Engineer: The target is a putative proteorhodopsin activator, a PAS domain sensor protein from Psychroflexus.

Target sequence: MKRGPLLSWDIYSVHVFNFLKSLKKKKDIERLVEFQNKFKWDFQIEETLFNTEYKAIIITDDNQKIIWVNDGFKDMTGYSLAFLKDKSPRILQGEKTSRVALDQIRAQLATDSFCQTSMVNYRKDGSEYMCEIKIYPVHNSNHKVKHYIALENEALLN

Starting nanobody, numbered sequentially: EVQLVESGGGLVQAGGSLRLFCAASGFTIGNYKVAWLRQAPGKRREWVALIFPDGETGYADSVKDRFTISRDNAKNTVSLQMNSLKPEDTAIYFCARFDEGYDMLWGQGTQVTVSS

A model of the two together, with the target as the first chain:
Amino acid sequence: MKRGPLLSWDIYSVHVFNFLKSLKKKKDIERLVEFQNKFKWDFQIEETLFNTEYKAIIITDDNQKIIWVNDGFKDMTGYSLAFLKDKSPRILQGEKTSRVALDQIRAQLATDSFCQTSMVNYRKDGSEYMCEIKIYPVHNSNHKVKHYIALENEALLN
Amino acid sequence: EVQLVESGGGLVQAGGSLRLFCAASGFTIGNYKVAWLRQAPGKRREWVALIFPDGETGYADSVKDRFTISRDNAKNTVSLQMNSLKPEDTAIYFCARFDEGYDMLWGQGTQVTVSS
Repeated sequence: MKRGPLLSWDIYSVHVFNFLKSLKKKKDIERLVEFQNKFKWDFQIEETLFNTEYKAIIITDDNQKIIWVNDGFKDMTGYSLAFLKDKSPRILQGEKTSRVALDQIRAQLATDSFCQTSMVNYRKDGSEYMCEIKIYPVHNSNHKVKHYIALENEALLN
Repeated sequence: EVQLVESGGGLVQAGGSLRLFCAASGFTIGNYKVAWLRQAPGKRREWVALIFPDGETGYADSVKDRFTISRDNAKNTVSLQMNSLKPEDTAIYFCARFDEGYDMLWGQGTQVTVSS
């Protein structure tokens, strides 16, 4: 038996949420495919993004310069792409950001391997959040051009 | 010349202990961040532990409370004490010095084999 009007609302809201989430992932995939065609990446974009829970995407070159971020990153951090272009993700770091986690990332990425960790980052307004980070090194089929795709999510603080 | 040389690897039974050493030549090891990483057969190299110049340390969750990284500045070495070893700890263990960006100076590695 149906519950009252709140149940109808809940069902509608879940459908709209799932639809919008699917649209956001498809938009992100389309954009990453454009980069893949430009840089000739050998990477499974669709499979990776559909199988990963994320809010934010950051792409950097091998000098840690930001090339692009998705709308979710702007929503999460408050930074615009125009401001971020050619800057380093270091702009998100602050006093509570773990230097162990940062050097774990450096050590792992030095082996050209996937890295997953968590650290405190800071939004444009100075507020802190716990960031769950998954980083994928990507390169062309000749293994010469290297970029990094970071898929990020905000963890629940307790 | 500048290099890192690992030693101390070998065969050990599960539950046992082993101590690895990383000897630095051509630079003062205490001025750098140093990490241990390992690579199991068929797997990617993964970080294990690291030590900062000021002595702060960090560990992968899989080895926390069993492994201890330490530094001996007089001998210019970093070591990894490995206790309560498990077959899953079987790997080639590498010592590495952090350089700029993602560059690292690697040692040649030392094999650790933990039998059941």

Analyst: Every structure and binding effect here is computed, and none is measured.

Engineer: What does Y102G do in the nanobody's CDR3?

Analyst: It is expected to reduce affinity. Tyr102 lies against the target's Gln64, Arg106, Leu109 and Tyr148, while the glycine mutant has no reliable modelled pose. Losing the ring probably leaves that patch uncovered.

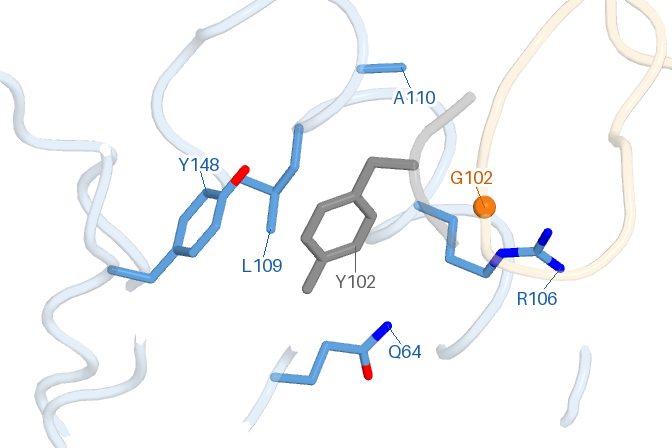
Y102G overlaid on the earlier pose near the target's Gln64, Arg106, Leu109 and Tyr148, with the old side chain gray, the new residue orange and the target blue. The close-ups each come from a single predicted structure, whose polar contacts are dashed; the text counts only contacts that most of the models share.

Engineer: And F98D, in the same loop?

Analyst: Predicted affinity falls. Phe98 rests on the target's Asp103, Arg106 and Ala107. The mutant cannot be placed confidently, perhaps because aspartate removes nonpolar surface and brings negative charge near that Asp103.

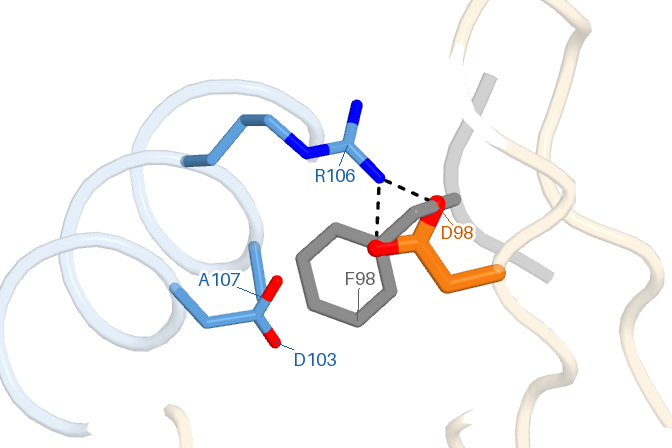
F98D beside the target's Asp103, Arg106 and Ala107.

Engineer: What about D99E next door?

Analyst: This is expected to enhance affinity, and it becomes the running best. Either residue hydrogen-bonds through its backbone to the target's Arg106, so the contacts don't explain the gain.

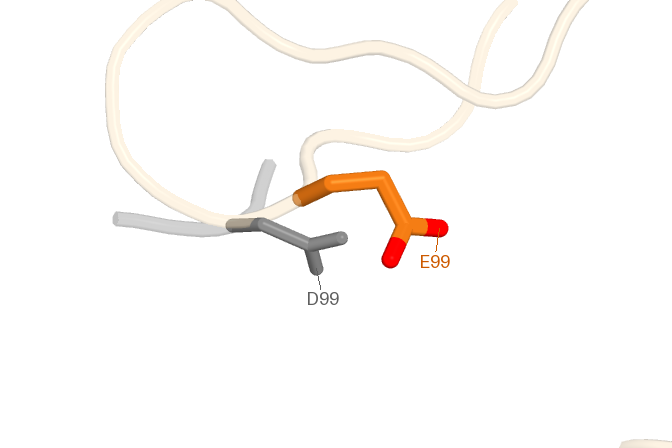
D99E, with no target residue close enough to draw.

Engineer: Keeping Glu99, what happens with G101L?

Analyst: A large reduction in affinity is expected. Gly101 makes a backbone hydrogen bond to the target's Arg106, and with leucine the pose becomes uncertain. The loop may need glycine's small size or unusual backbone angles.

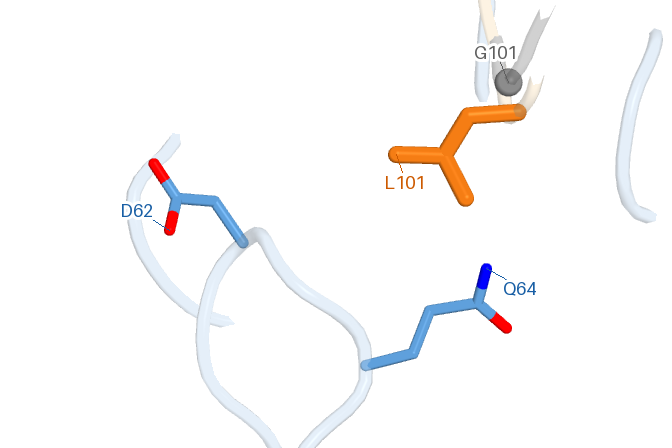
G101L near the target's Asp62 and Gln64.

Engineer: How does a mutant combining F52Y in CDR2 with F98L and D103S in CDR3 fare?

Analyst: It is expected to enhance affinity, and all three enter the running best. Tyr52 keeps phenylalanine's packing on the target's Arg99, Val100 and Asp103, adding hydrogen bonds to the backbone of the first two and to Asp103. Leu98 retains only the Asp103 contact, and the nanobody's own residue 103 has no consistent contact before or after. The new bonds may help, but no substitution can be credited separately.

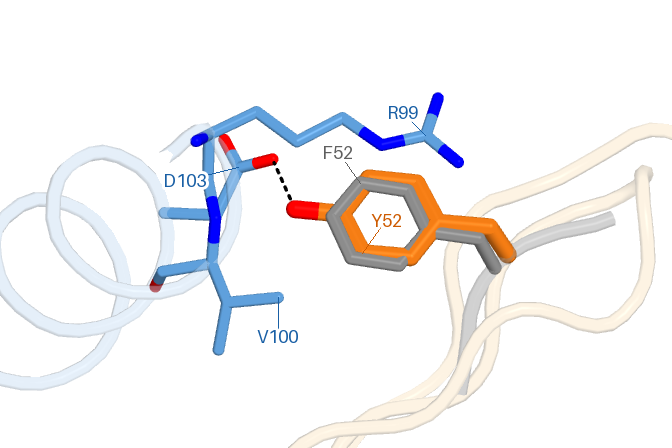
F52Y with the target's Arg99, Val100 and Asp103.

Engineer: Then L98I?

Analyst: Affinity is expected to stay about the same, so Leu98 remains. Isoleucine leans on the target's Arg106 instead of Asp103, apparently an even trade between similar nonpolar side chains.

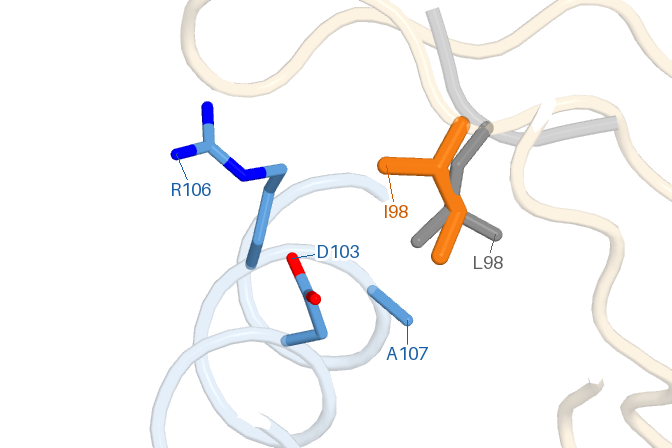
L98I near the target's Asp103, Arg106 and Ala107.

Engineer: What does Y52H do?

Analyst: It is expected to reduce affinity. Histidine still touches the target's Arg99 and hydrogen-bonds to Asp103, but loses the bonds to the target backbone and the packing on Val100 and Asp103. Its smaller ring probably cannot span the site. The nanobody's Arg44 also leaves the target's Ser113.

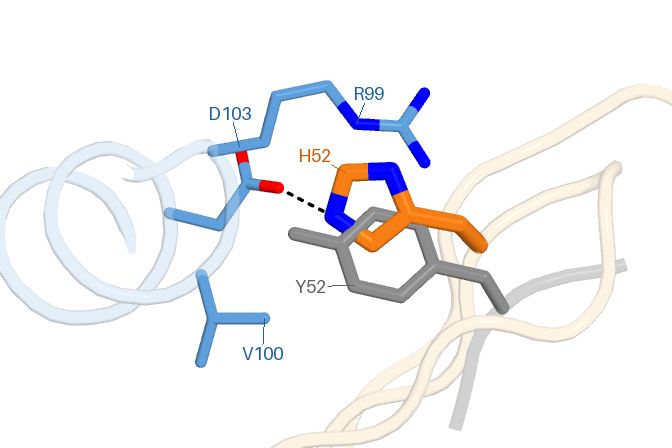
Y52H beside the target's Arg99, Val100 and Asp103.

Engineer: And M104A in CDR3?

Analyst: Enhanced affinity is predicted, so Ala104 joins the running best. Methionine sits against the target's Ala107 and Ala110, whereas alanine only grazes Ala110. The nanobody's Leu98 shifts from the target's Asp103 to Ala107, and its Trp106 gains contact with Ala110. Removing bulk may let these neighbours settle against the helix.

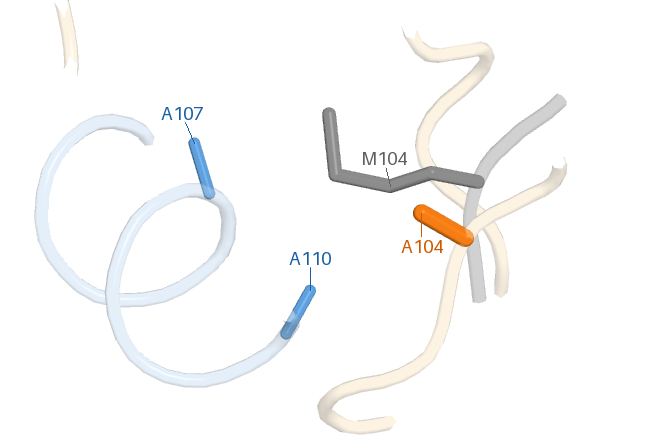
M104A facing the target's Ala107 and Ala110.

Engineer: What about G58S in CDR2, together with G101V and Y102W?

Analyst: Affinity is expected to drop sharply. In the running best, Gly58 brushes the target's Val100, Gly101 brushes Gln64 and Arg106, and Tyr102 covers its usual patch. The mutant has no dependable pose. Crowding at 101 would fit G101L, but the three effects cannot be separated.

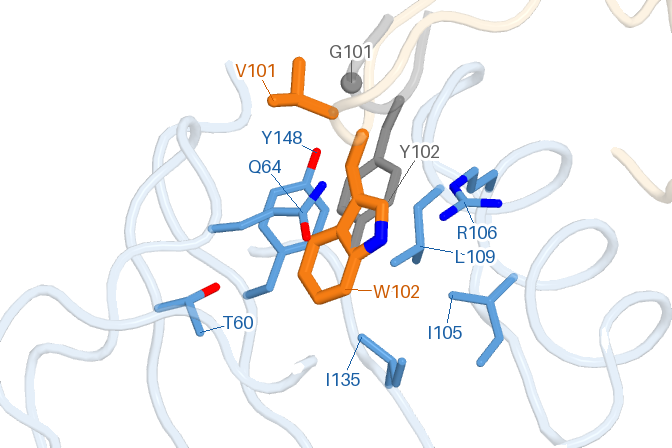
Y102W and G101V near target residues including Gln64, Arg106, Leu109 and Tyr148.

Engineer: How does Y52I compare?

Analyst: It is expected to reduce affinity greatly, and its placement is uncertain. Isoleucine has neither tyrosine's flat ring nor its hydroxyl, so it probably cannot reproduce the packing and hydrogen bonds along the target's Arg99, Val100 and Asp103.

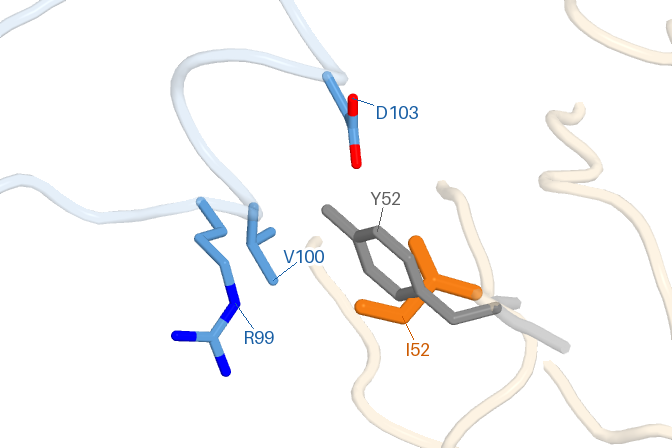
Y52I with the target's Arg99, Val100 and Asp103.

Engineer: And D54Y, also in CDR2?

Analyst: The prediction is reduced affinity. Asp54 forms a salt bridge with the target's Arg99, while tyrosine finds no lasting contact. The nanobody's Glu56 also stops packing on that arginine, though its Leu37 gains contact with the target's Ala107. The lost charge pair is the likely cost.

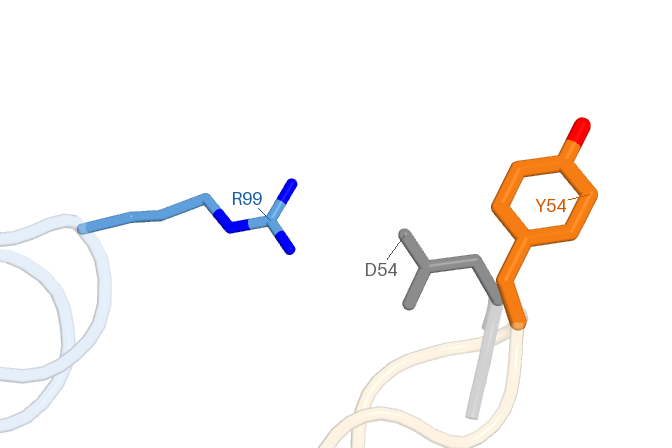
D54Y beside the target's Arg99.

Engineer: What does L50W do at the start of that loop?

Analyst: A steep fall in affinity is expected. Leu50 fits against the target's Asp103, and the tryptophan mutant yields no trustworthy pose. The larger side chain may simply lack room.

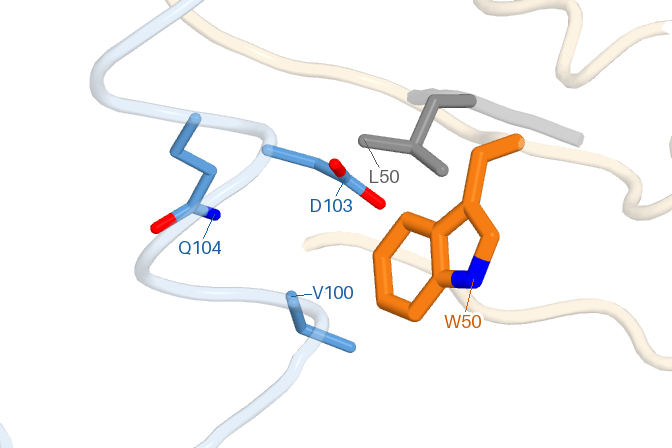
L50W near the target's Val100, Asp103 and Gln104.

Engineer: What about G58N, L98A and S103G together?

Analyst: They are expected to reduce affinity substantially. Beforehand, the nanobody's Leu98 packs on the target's Ala107, while Gly58 and Ser103 just skim Val100 and Ala110, respectively. Afterwards the pose is unresolved. Lost packing, crowding at 58 or a looser CDR3 could each contribute.

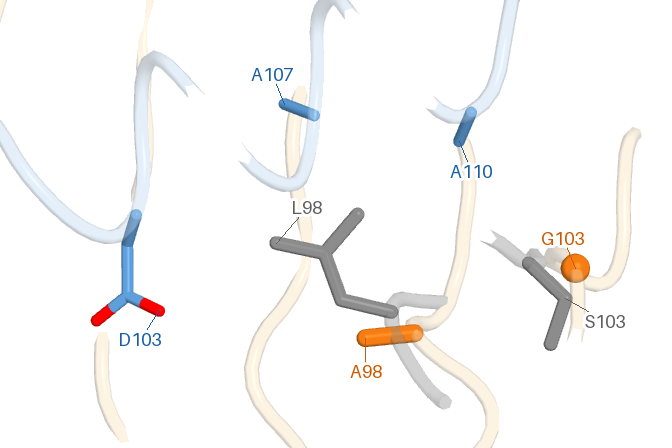
L98A and S103G overlaid on the earlier pose, near the target's Asp103, Ala107 and Ala110.

Engineer: And L50Q?

Analyst: Predicted affinity is much lower. Glutamine packs on the target's Asp103 just as leucine does, so the contacts don't account for it. Burying a polar amide may be costly; with L50W, this suggests that both size and nonpolar character matter.

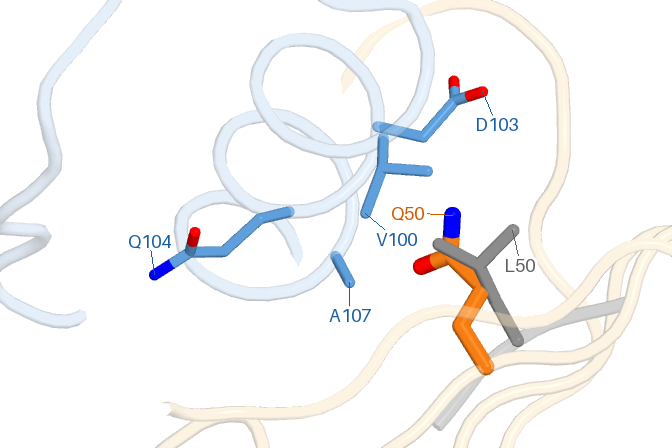
L50Q among the target's Val100, Asp103, Gln104 and Ala107.

Engineer: How does K33A in CDR1 fare alongside Y52I and Y102G?

Analyst: This mutant is expected to reduce affinity markedly, and has no reliable pose. It removes Lys33's packing and salt bridge with the target's Asp103, along with both tyrosines' side chains. Each tyrosine substitution is unfavorable alone, so the effect of K33A stays unknown.

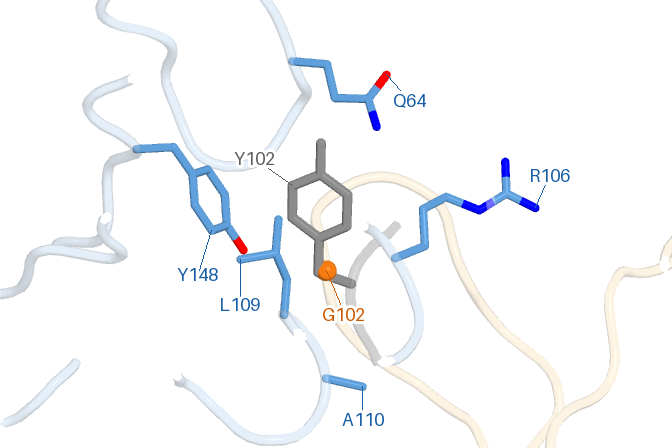
Y102G near the target's Gln64, Arg106, Leu109 and Tyr148.

Engineer: What about A35G in CDR1 with Y52E and E56S?

Analyst: A large loss of affinity is predicted. Glu52 gains a salt bridge to the target's Arg99, but gives up tyrosine's hydrogen bonds and sits near the like-charged Asp103. Ser56 replaces a salt bridge to Arg99 with a hydrogen bond, and Gly35 loses alanine's faint touch on Ala107. The nanobody's Trp47 also trades packing on the target's Val100 for Gln108. No one substitution can be blamed.

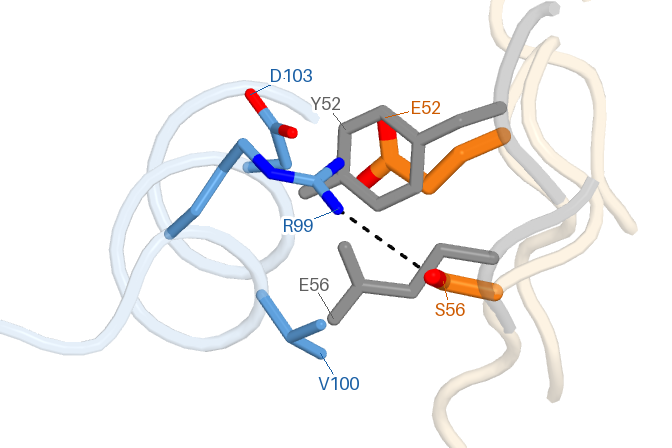
Y52E and E56S beside the target's Arg99, Val100 and Asp103.

Engineer: And Y52R?

Analyst: It is expected to reduce affinity. Arginine forms a salt bridge with the target's Asp103 but lies against the like-charged Arg99, and the bonds to the target backbone vanish. The nanobody's Glu56 shifts its packing from Arg99 to Val100, which Trp47 leaves. With opposite target charges so close together, a neutral ring seems the better fit.

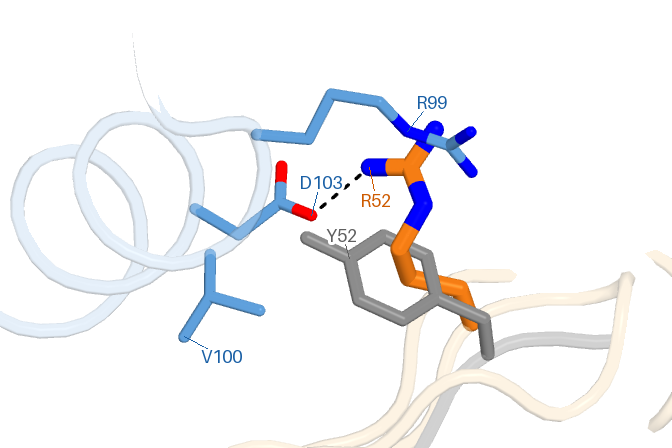
Y52R with the target's Arg99, Val100 and Asp103.

Engineer: What does K33R do?

Analyst: Little change in affinity is expected, so Lys33 stays. Both residues pack on the target's Asp103, form a salt bridge with it and sit near the positive Arg106, which probably makes them interchangeable.

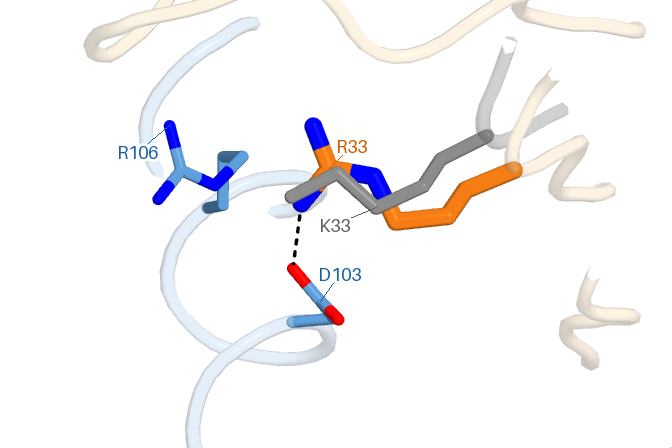
K33R near the target's Asp103 and Arg106.

Engineer: Which design comes out best overall?

Analyst: The one carrying F52Y, F98L, D99E, D103S and M104A. It is expected to enhance affinity greatly over the start, and its modelled interface is confident.

Final sequence: EVQLVESGGGLVQAGGSLRLFCAASGFTIGNYKVAWLRQAPGKRREWVALIYPDGETGYADSVKDRFTISRDNAKNTVSLQMNSLKPEDTAIYFCARLEEGYSALWGQGTQVTVSS

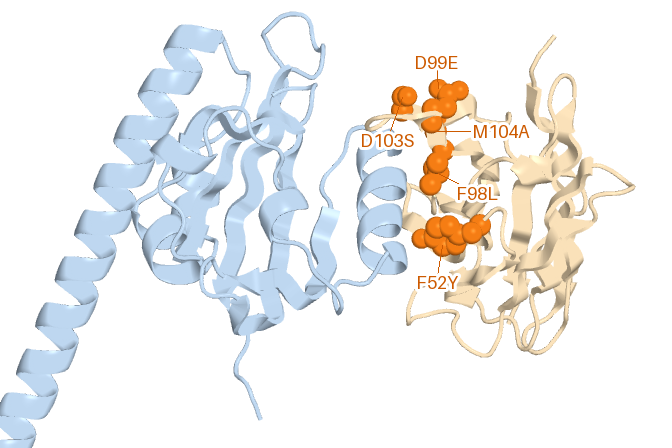
The final complex, with the target pale blue, the nanobody pale orange and the side chains that differ from the start as orange spheres.

Engineer: So what does this target want from a binder?

Analyst: The predictions favor covering its helix from Arg99 to Thr111. On the nanobody, that means Tyr52 for packing and hydrogen bonds, acidic residues at 54 and 56 facing the target's Arg99, and lysine or arginine at 33 with Leu50 against its Asp103. Framework residues Arg45, Trp47 and Trp106 add contacts along the helix.

In CDR3, they favor leucine or isoleucine at 98, glutamate at 99, glycine at 101, a small alanine at 104, and Tyr102 over the target's Gln64, Arg106, Leu109 and Tyr148. They argue against bulk at 101, a large or polar residue at 50, aspartate at 98, charge at 52, and giving up Asp54, Tyr52 or Tyr102.